# Shaping a minibinder against a Treponema SocA domain protein

The target is a SocA domain-containing protein from Treponema, annotated as a type II toxin-antitoxin system antitoxin. The sequence shown may be just one domain.

Target sequence: MLQYLLWENKKMTYSALDIAKYVINHEHLQDREISNLRLQKLLYFIQAKVLIKTGNPCFDDEMQAWEFGPVVPVVYHEYKIFGGMDITDEFLIPHITREISSCIIEMLDDCANYPTFQLVNITHAQSPWKNARAKGDKSIITIESIKDYFKKKPA

The binder starts as a 66-residue design with three helices.

Starting design: MTPEEVVEAFEETSSDDDDDNAPFRDELKAQFFRAARSGAKMQKLAIAAFLAIVERRKAERRRREQ

Computed backbone of the complex, before any changes:
Amino acid sequence: MLQYLLWENKKMTYSALDIAKYVINHEHLQDREISNLRLQKLLYFIQAKVLIKTGNPCFDDEMQAWEFGPVVPVVYHEYKIFGGMDITDEFLIPHITREISSCIIEMLDDCANYPTFQLVNITHAQSPWKNARAKGDKSIITIESIKDYFKKKPA
Amino acid sequence: MTPEEVVEAFEETSSDDDDDNAPFRDELKAQFFRAARSGAKMQKLAIAAFLAIVERRKAERRRREQ
């Protein structure tokens, strides 16, 4: 019984697509606009917050250093059809534990006062993006690089 | 710099080769114009943010040319 429960808890990462659906739904409930670009910045900050608070990533999907900050390409391509416009899709809400959803909601509330260009500007100043960017366009931003930066500089 | 000069610099330094970033560039330009209409504090913030993008693009080009 206990070993089975511990084994199930090790399956705690989500798909970035499910996290994105949760984020879009929450922003809609708060009457806040959300574009694909903004979604990408929020996913980066959510990953950072979950990494610091729990020691584990929220999602394992690859993140890359694009020109306008961190991008999760699988999520980018899902919402590419909206271009630069607000994402208007509606979703069945994925199941997310209270520990993770509270991290998400707290981060979304913290970011709500920042226009998207400021979130972009913030990511350009942080080492996970800067170090990956120096290696070339769309270079991988590792989970380790995010953890290392935010352990030293609480977000 | 005027808001118009900042947008010109942003467009001038844009790469035509990366179609994945085109929607992001278009959105950011629209946000810039909205910020310019939202008062002096927001305009100054947007100008500073966009000039930082322009300078970073110039620095990246200089590195590639070395």

The target's site combines loop residues, including Trp66, Glu67 and Phe68, with helical ones, including Leu37, Tyr76, Phe117 and Trp129. Every structure and binding outcome here is a computed prediction, with no experimental measurement behind it. Each variant is built on the working design, the best so far, and compared with it.

## Around the target's Glu67 and Phe68

Binder Arg56, in helix 3, hydrogen-bonds to the backbone of target Glu67, rests against His124 and Trp129, and lies near the like-charged Arg133. What does Arg56→Glu do?

Prediction: The swap is neutral and is not kept. Glu56 retains only the Trp129 contact, while binder Arg25 gains a salt bridge to target Glu67. Gains and losses may cancel.

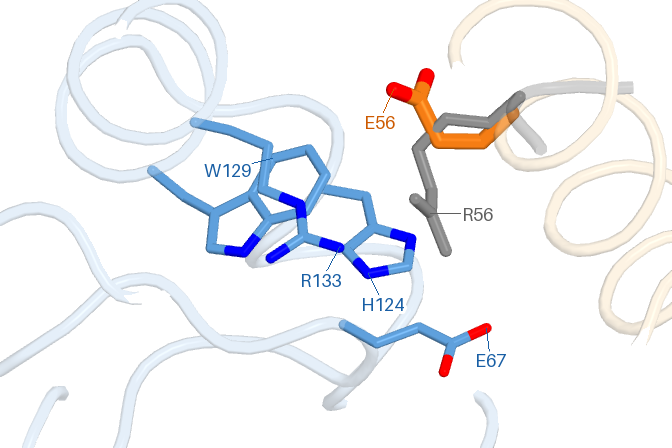
Arg56→Glu beside target Glu67, His124, Trp129 and Arg133, with the old side chain gray, the new one orange and target residues blue. Dashes in these pictures mark polar contacts in a single prediction; the discussion ignores those that don't recur across predictions.

Binder Arg25, in helix 2, lies against target Phe68. How does Arg25→Leu fare?

Prediction: The modelled interaction gets weaker. Leucine still meets Phe68, but binder Phe10 loses touch with that ring. Removing a positive charge near target Glu67 may also cost something.

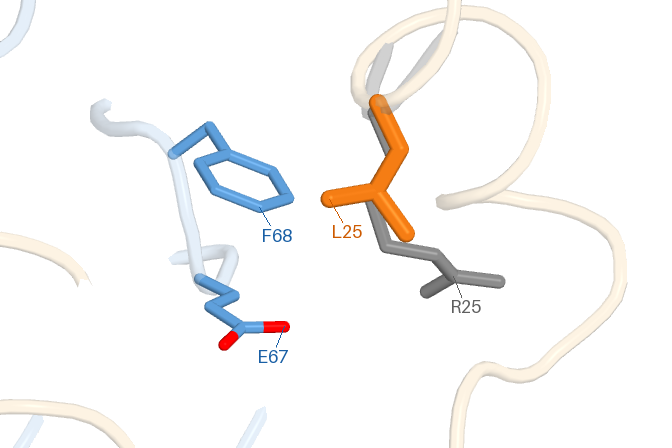
Arg25→Leu with target Glu67 and Phe68.

## The target's Pro115–Gln118 stretch

Binder Met42, in helix 3, only grazes target Pro115 and Phe117. Does Met42→Val matter?

Prediction: It destabilizes the complex. Valine makes no lasting target contact. Methionine's reach may help, though such faint contacts explain little.

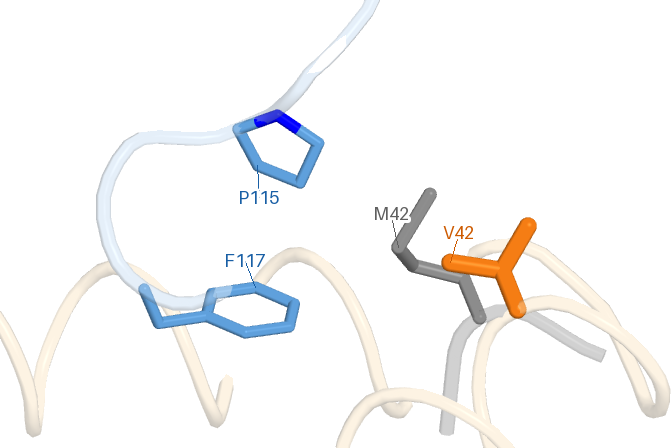
Met42→Val with target Pro115 and Phe117.

Binder Gln31, in helix 2, touches target Thr116 and hydrogen-bonds to the Phe117 backbone. What follows from Gln31→Glu?

Prediction: The modelled interaction gets stronger, and Glu31 joins the working design. It nestles against target Pro115, Thr116 and Phe117, hydrogen-bonding to the backbone of the latter two. Backbone NH groups at the start of a helix often lack partners, and a carboxylate probably satisfies them better than an amide.

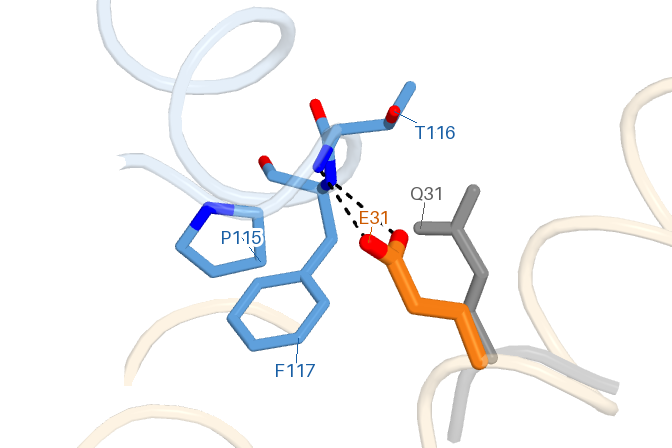
Gln31→Glu with target Pro115, Thr116 and Phe117.

With binder Glu31 holding that stretch of target backbone, what does Glu31→Arg bring?

Prediction: The swap is deleterious, so glutamate stays. Arginine trades those contacts for salt bridges to target Glu33 and Asp86. These charge pairs apparently cannot replace the backbone hydrogen bonds.

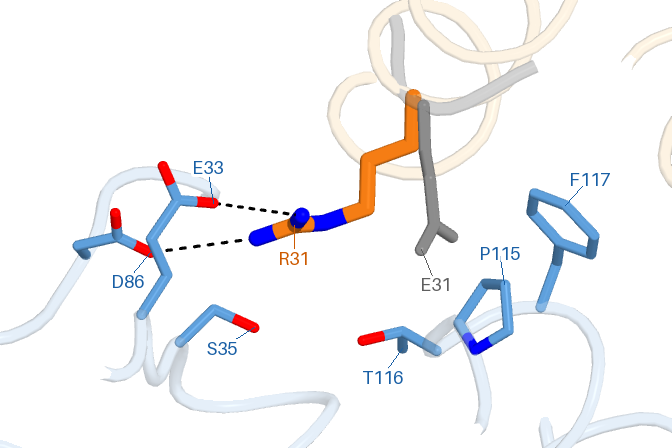
Glu31→Arg with target Glu33, Asp86, Pro115, Thr116 and Phe117.

In binder helix 3, Leu45 touches target Phe117 and Gln118, and Ala46 touches Phe117. What about Leu45→Ala/Ala46→Leu?

Prediction: The pair strongly destabilizes the complex. Ala45 merely brushes Gln118, and although Leu46 meets Phe117, binder Ala35 no longer does. Lost packing at 45 or crowding at 46 could be responsible.

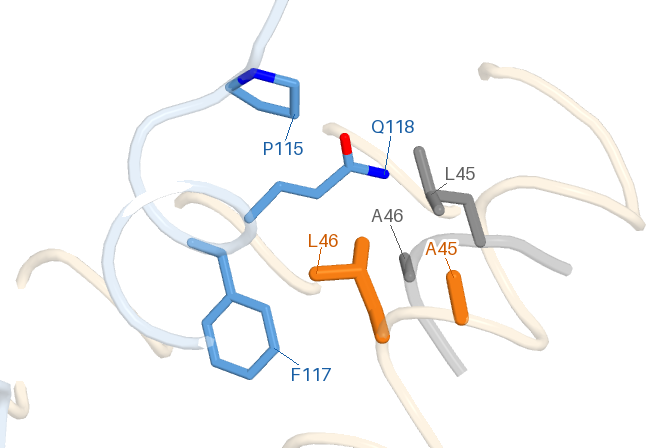
Leu45→Ala/Ala46→Leu with target Pro115, Phe117 and Gln118.

Binder Phe50, also in helix 3, sits against target Phe117. What is the effect of Phe50→Asp?

Prediction: The modelled interaction gets much weaker, and the binder cannot be placed with confidence. A short, charged side chain is probably a poor partner for this nonpolar ring.

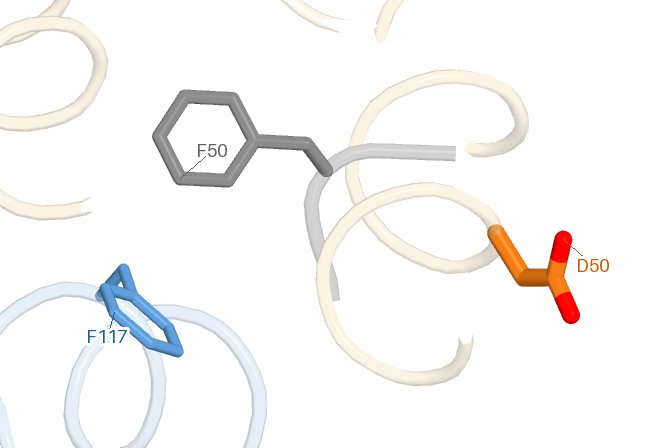
Phe50→Asp beside target Phe117, with the variant laid onto the earlier design's pose.

## Along the binder's helices

Binder Lys58, in helix 3, has no regular contact with the target. What happens with Lys58→Ala?

Prediction: The effect is neutral, and the working design stands. Alanine also stays clear of the target, suggesting that this position contributes little.

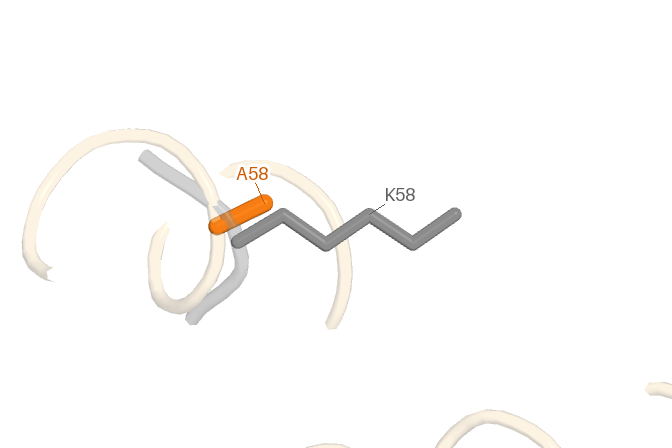
Lys58→Ala, with no target residue close enough to be drawn.

In binder helix 2, Glu27 hydrogen-bonds to target Ser35 and touches Leu37 and Gly84, while Leu28 sits among target Leu37, Phe68 and Phe117. How does Glu27→Gln/Leu28→Lys turn out?

Prediction: This variant is highly deleterious and yields no reliable bound structure. Burying lysine's charge among nonpolar groups is a plausible cause, but the swaps are not tested separately.

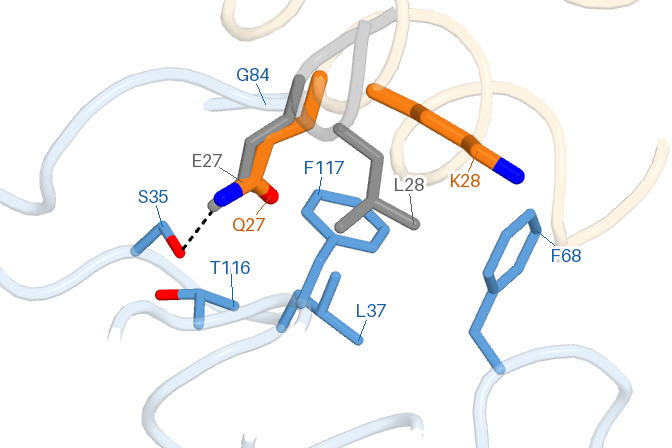
Glu27→Gln/Leu28→Lys with target Ser35, Leu37, Phe68, Gly84 and Phe117.

Binder Arg57, in helix 3, forms a salt bridge with target Glu67. What comes of Arg57→Leu?

Prediction: The modelled interaction is essentially unchanged, and arginine stays. Leucine rests against Glu67, and binder Asn21 gains a hydrogen bond to it. The salt bridge seems replaceable.

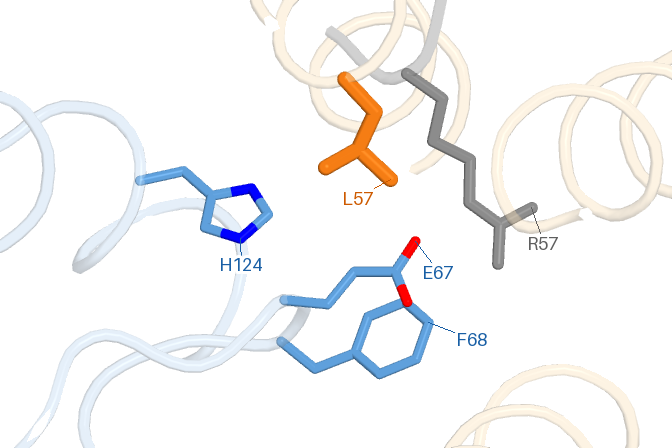
Arg57→Leu with target Glu67, Phe68 and His124.

Back at binder Phe50, against target Phe117, what does adding a hydroxyl through Phe50→Tyr do?

Prediction: The complex is greatly destabilized. Tyr50 holds no steady contact with the target. Together with the aspartate result, this suggests a snug, nonpolar space that being aromatic is not enough to satisfy.

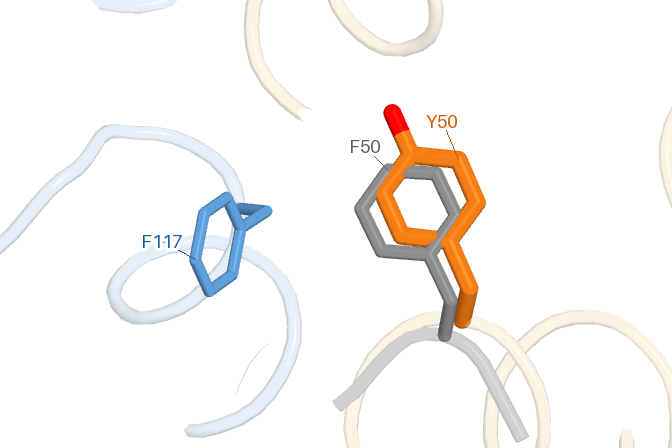
Phe50→Tyr with target Phe117.

Binder Phe10, in helix 1, touches target Phe68, while binder Leu45 meets target Phe117 and Gln118. Where does Phe10→Leu/Leu45→Thr lead?

Prediction: It leads to a much weaker modelled interaction. Leu10 falls out of contact, and Thr45 keeps only Gln118. Both target phenylalanines lose a neighbour, so either swap could account for the drop.

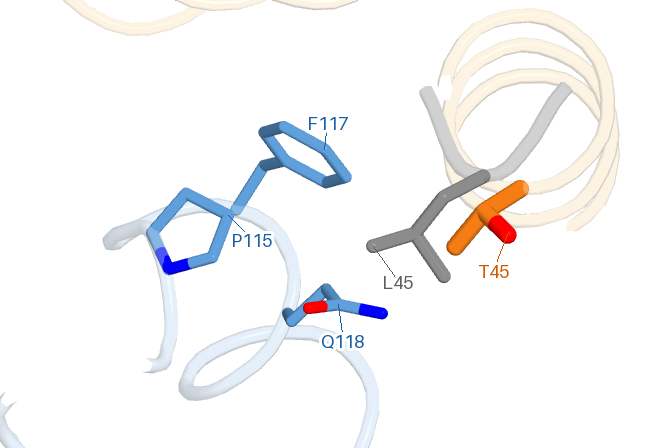
The Leu45→Thr swap with target Pro115, Phe117 and Gln118.

Binder Ile53, in helix 3, lightly brushes target Phe68 and Asn121. How about Ile53→Val?

Prediction: The swap is neutral and is set aside. Valine skims target Phe68 and His124, so the missing methyl group probably contributed little.

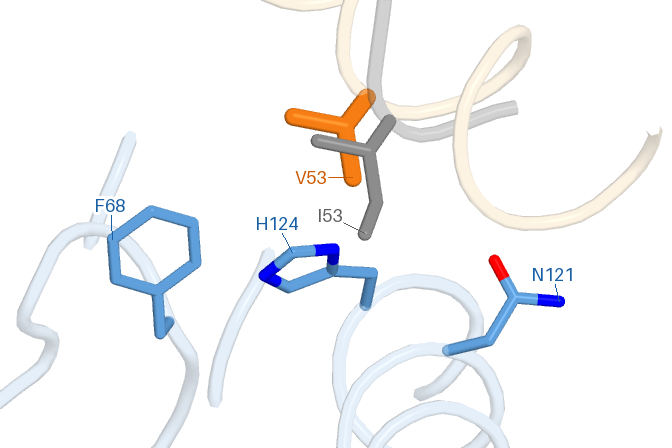
Ile53→Val with target Phe68, Asn121 and His124.

Binder Glu31 bonds to the backbone of target Thr116 and Phe117, and binder Glu60, in helix 3, forms a salt bridge with target Arg133. What results from Glu31→Ile/Glu60→Ile?

Prediction: Together they are deleterious. Ile31 touches Thr116 and Phe117 without hydrogen-bonding, and Ile60 loses the target altogether. This fits a need for an acceptor at 31, though the lost salt bridge may contribute.

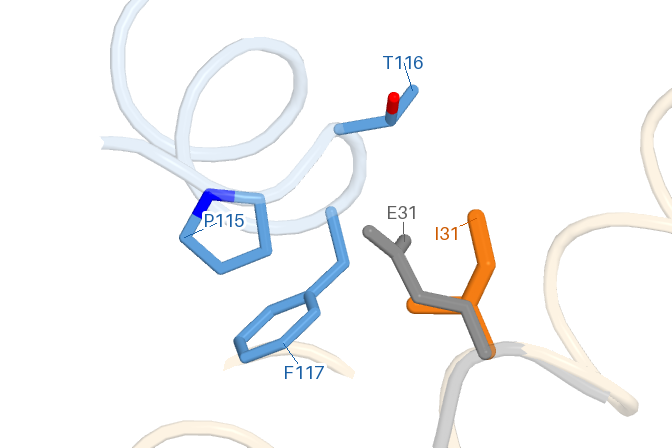
The Glu31→Ile swap with target Pro115, Thr116 and Phe117.

Binder Ala46 lies against target Phe117. What changes with Ala46→His?

Prediction: The modelled interaction weakens. Histidine touches Phe117, but binder Glu31, Ala35 and Leu45 lose contact with target Pro115, Phe117 and Gln118, respectively. The first two losses also occur in the Leu46 variant, suggesting that bulk here wedges the surfaces apart.

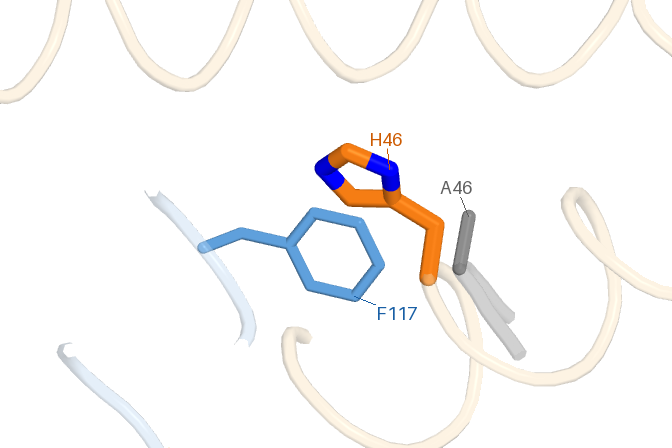
Ala46→His with target Phe117.

## The target's aromatic side chains

In the working design, binder Arg56 leans on target His124 and Trp129, hydrogen-bonds to His124 and the Glu67 backbone, and lies near Arg133. What does Arg56→Tyr yield?

Prediction: The complex is about as stable as before, and arginine remains. Tyrosine lies against His124 and Trp129 without the hydrogen bonds. With glutamate also neutral, this position appears permissive.

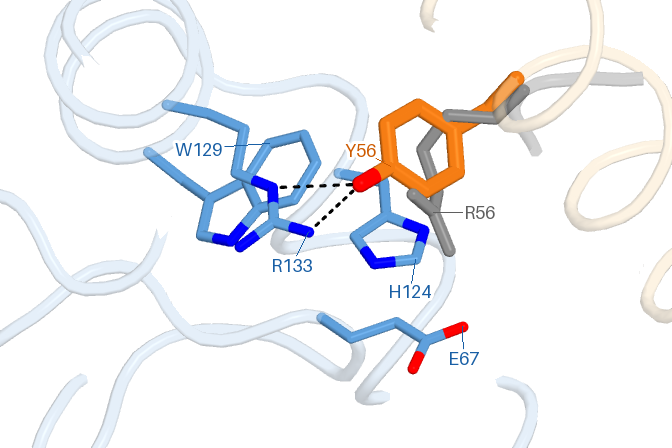
Arg56→Tyr with target Glu67, His124, Trp129 and Arg133.

In binder helix 2, Asn21 touches target Phe68, and Phe24 sits among target Asn36, Leu37, Phe68 and Tyr76. What is the outcome of Asn21→Glu/Phe24→Trp?

Prediction: The pair is beneficial and enters the working design. Trp24 keeps the old contacts and also reaches target Gln40, Trp66 and Val71. Glu21 lies along target Trp66, Glu67 and Phe68 and hydrogen-bonds to the Glu67 and Phe68 backbone, despite negative charges nearby on Glu67 and Asp137. A fuller pocket and new backbone bonds may both help, but their shares cannot be separated.

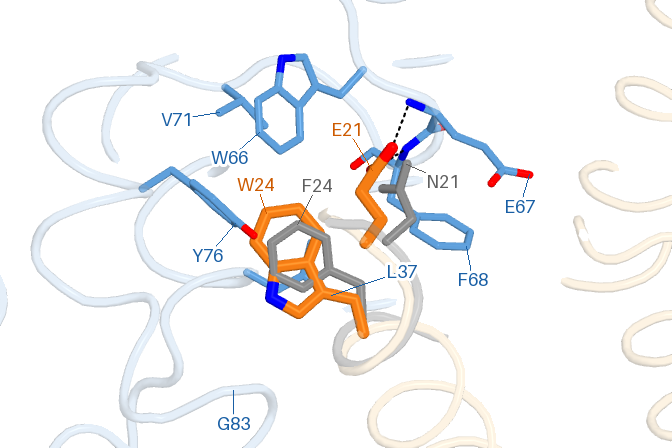
Asn21→Glu/Phe24→Trp with target Leu37, Trp66, Glu67, Phe68, Val71, Tyr76 and Gly83.

## What this target wants

The best design overall carries Asn21→Glu/Phe24→Trp/Gln31→Glu. Its interface is modelled with confidence, and its predicted interaction is much stronger than the starting design's.

Final design: MTPEEVVEAFEETSSDDDDDEAPWRDELKAEFFRAARSGAKMQKLAIAAFLAIVERRKAERRRREQ

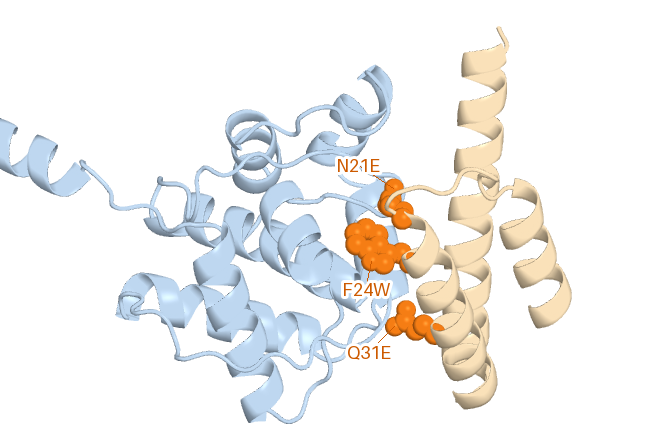
The final complex, with the target pale blue, the binder pale orange and side chains that differ from the start as orange spheres.

The predictions favor close nonpolar packing around target Phe68 and Phe117. Binder Leu28 spans both, Phe10 and Arg25 flank Phe68, and Phe50 and a small Ala46 meet Phe117, with Met42 and Leu45 best retained nearby. Support for positions 10, 28 and 45 comes only from paired swaps.

They also favor glutamate at binder position 31 to bond with target backbone, and Glu21 together with a large Trp24 by the target's Trp66–Phe68 loop. Binder Asp20 pairs with target Lys80 and Lys138, and binder Glu27 bonds to target Ser35, though neither is tested alone. Binder positions 53, 56, 57 and 58 tolerate the swaps tried.

The predictions argue against polar groups at binder position 50, bulk at 46 and probably charge at 28, and against giving up the backbone hydrogen bonds at 31 for salt bridges.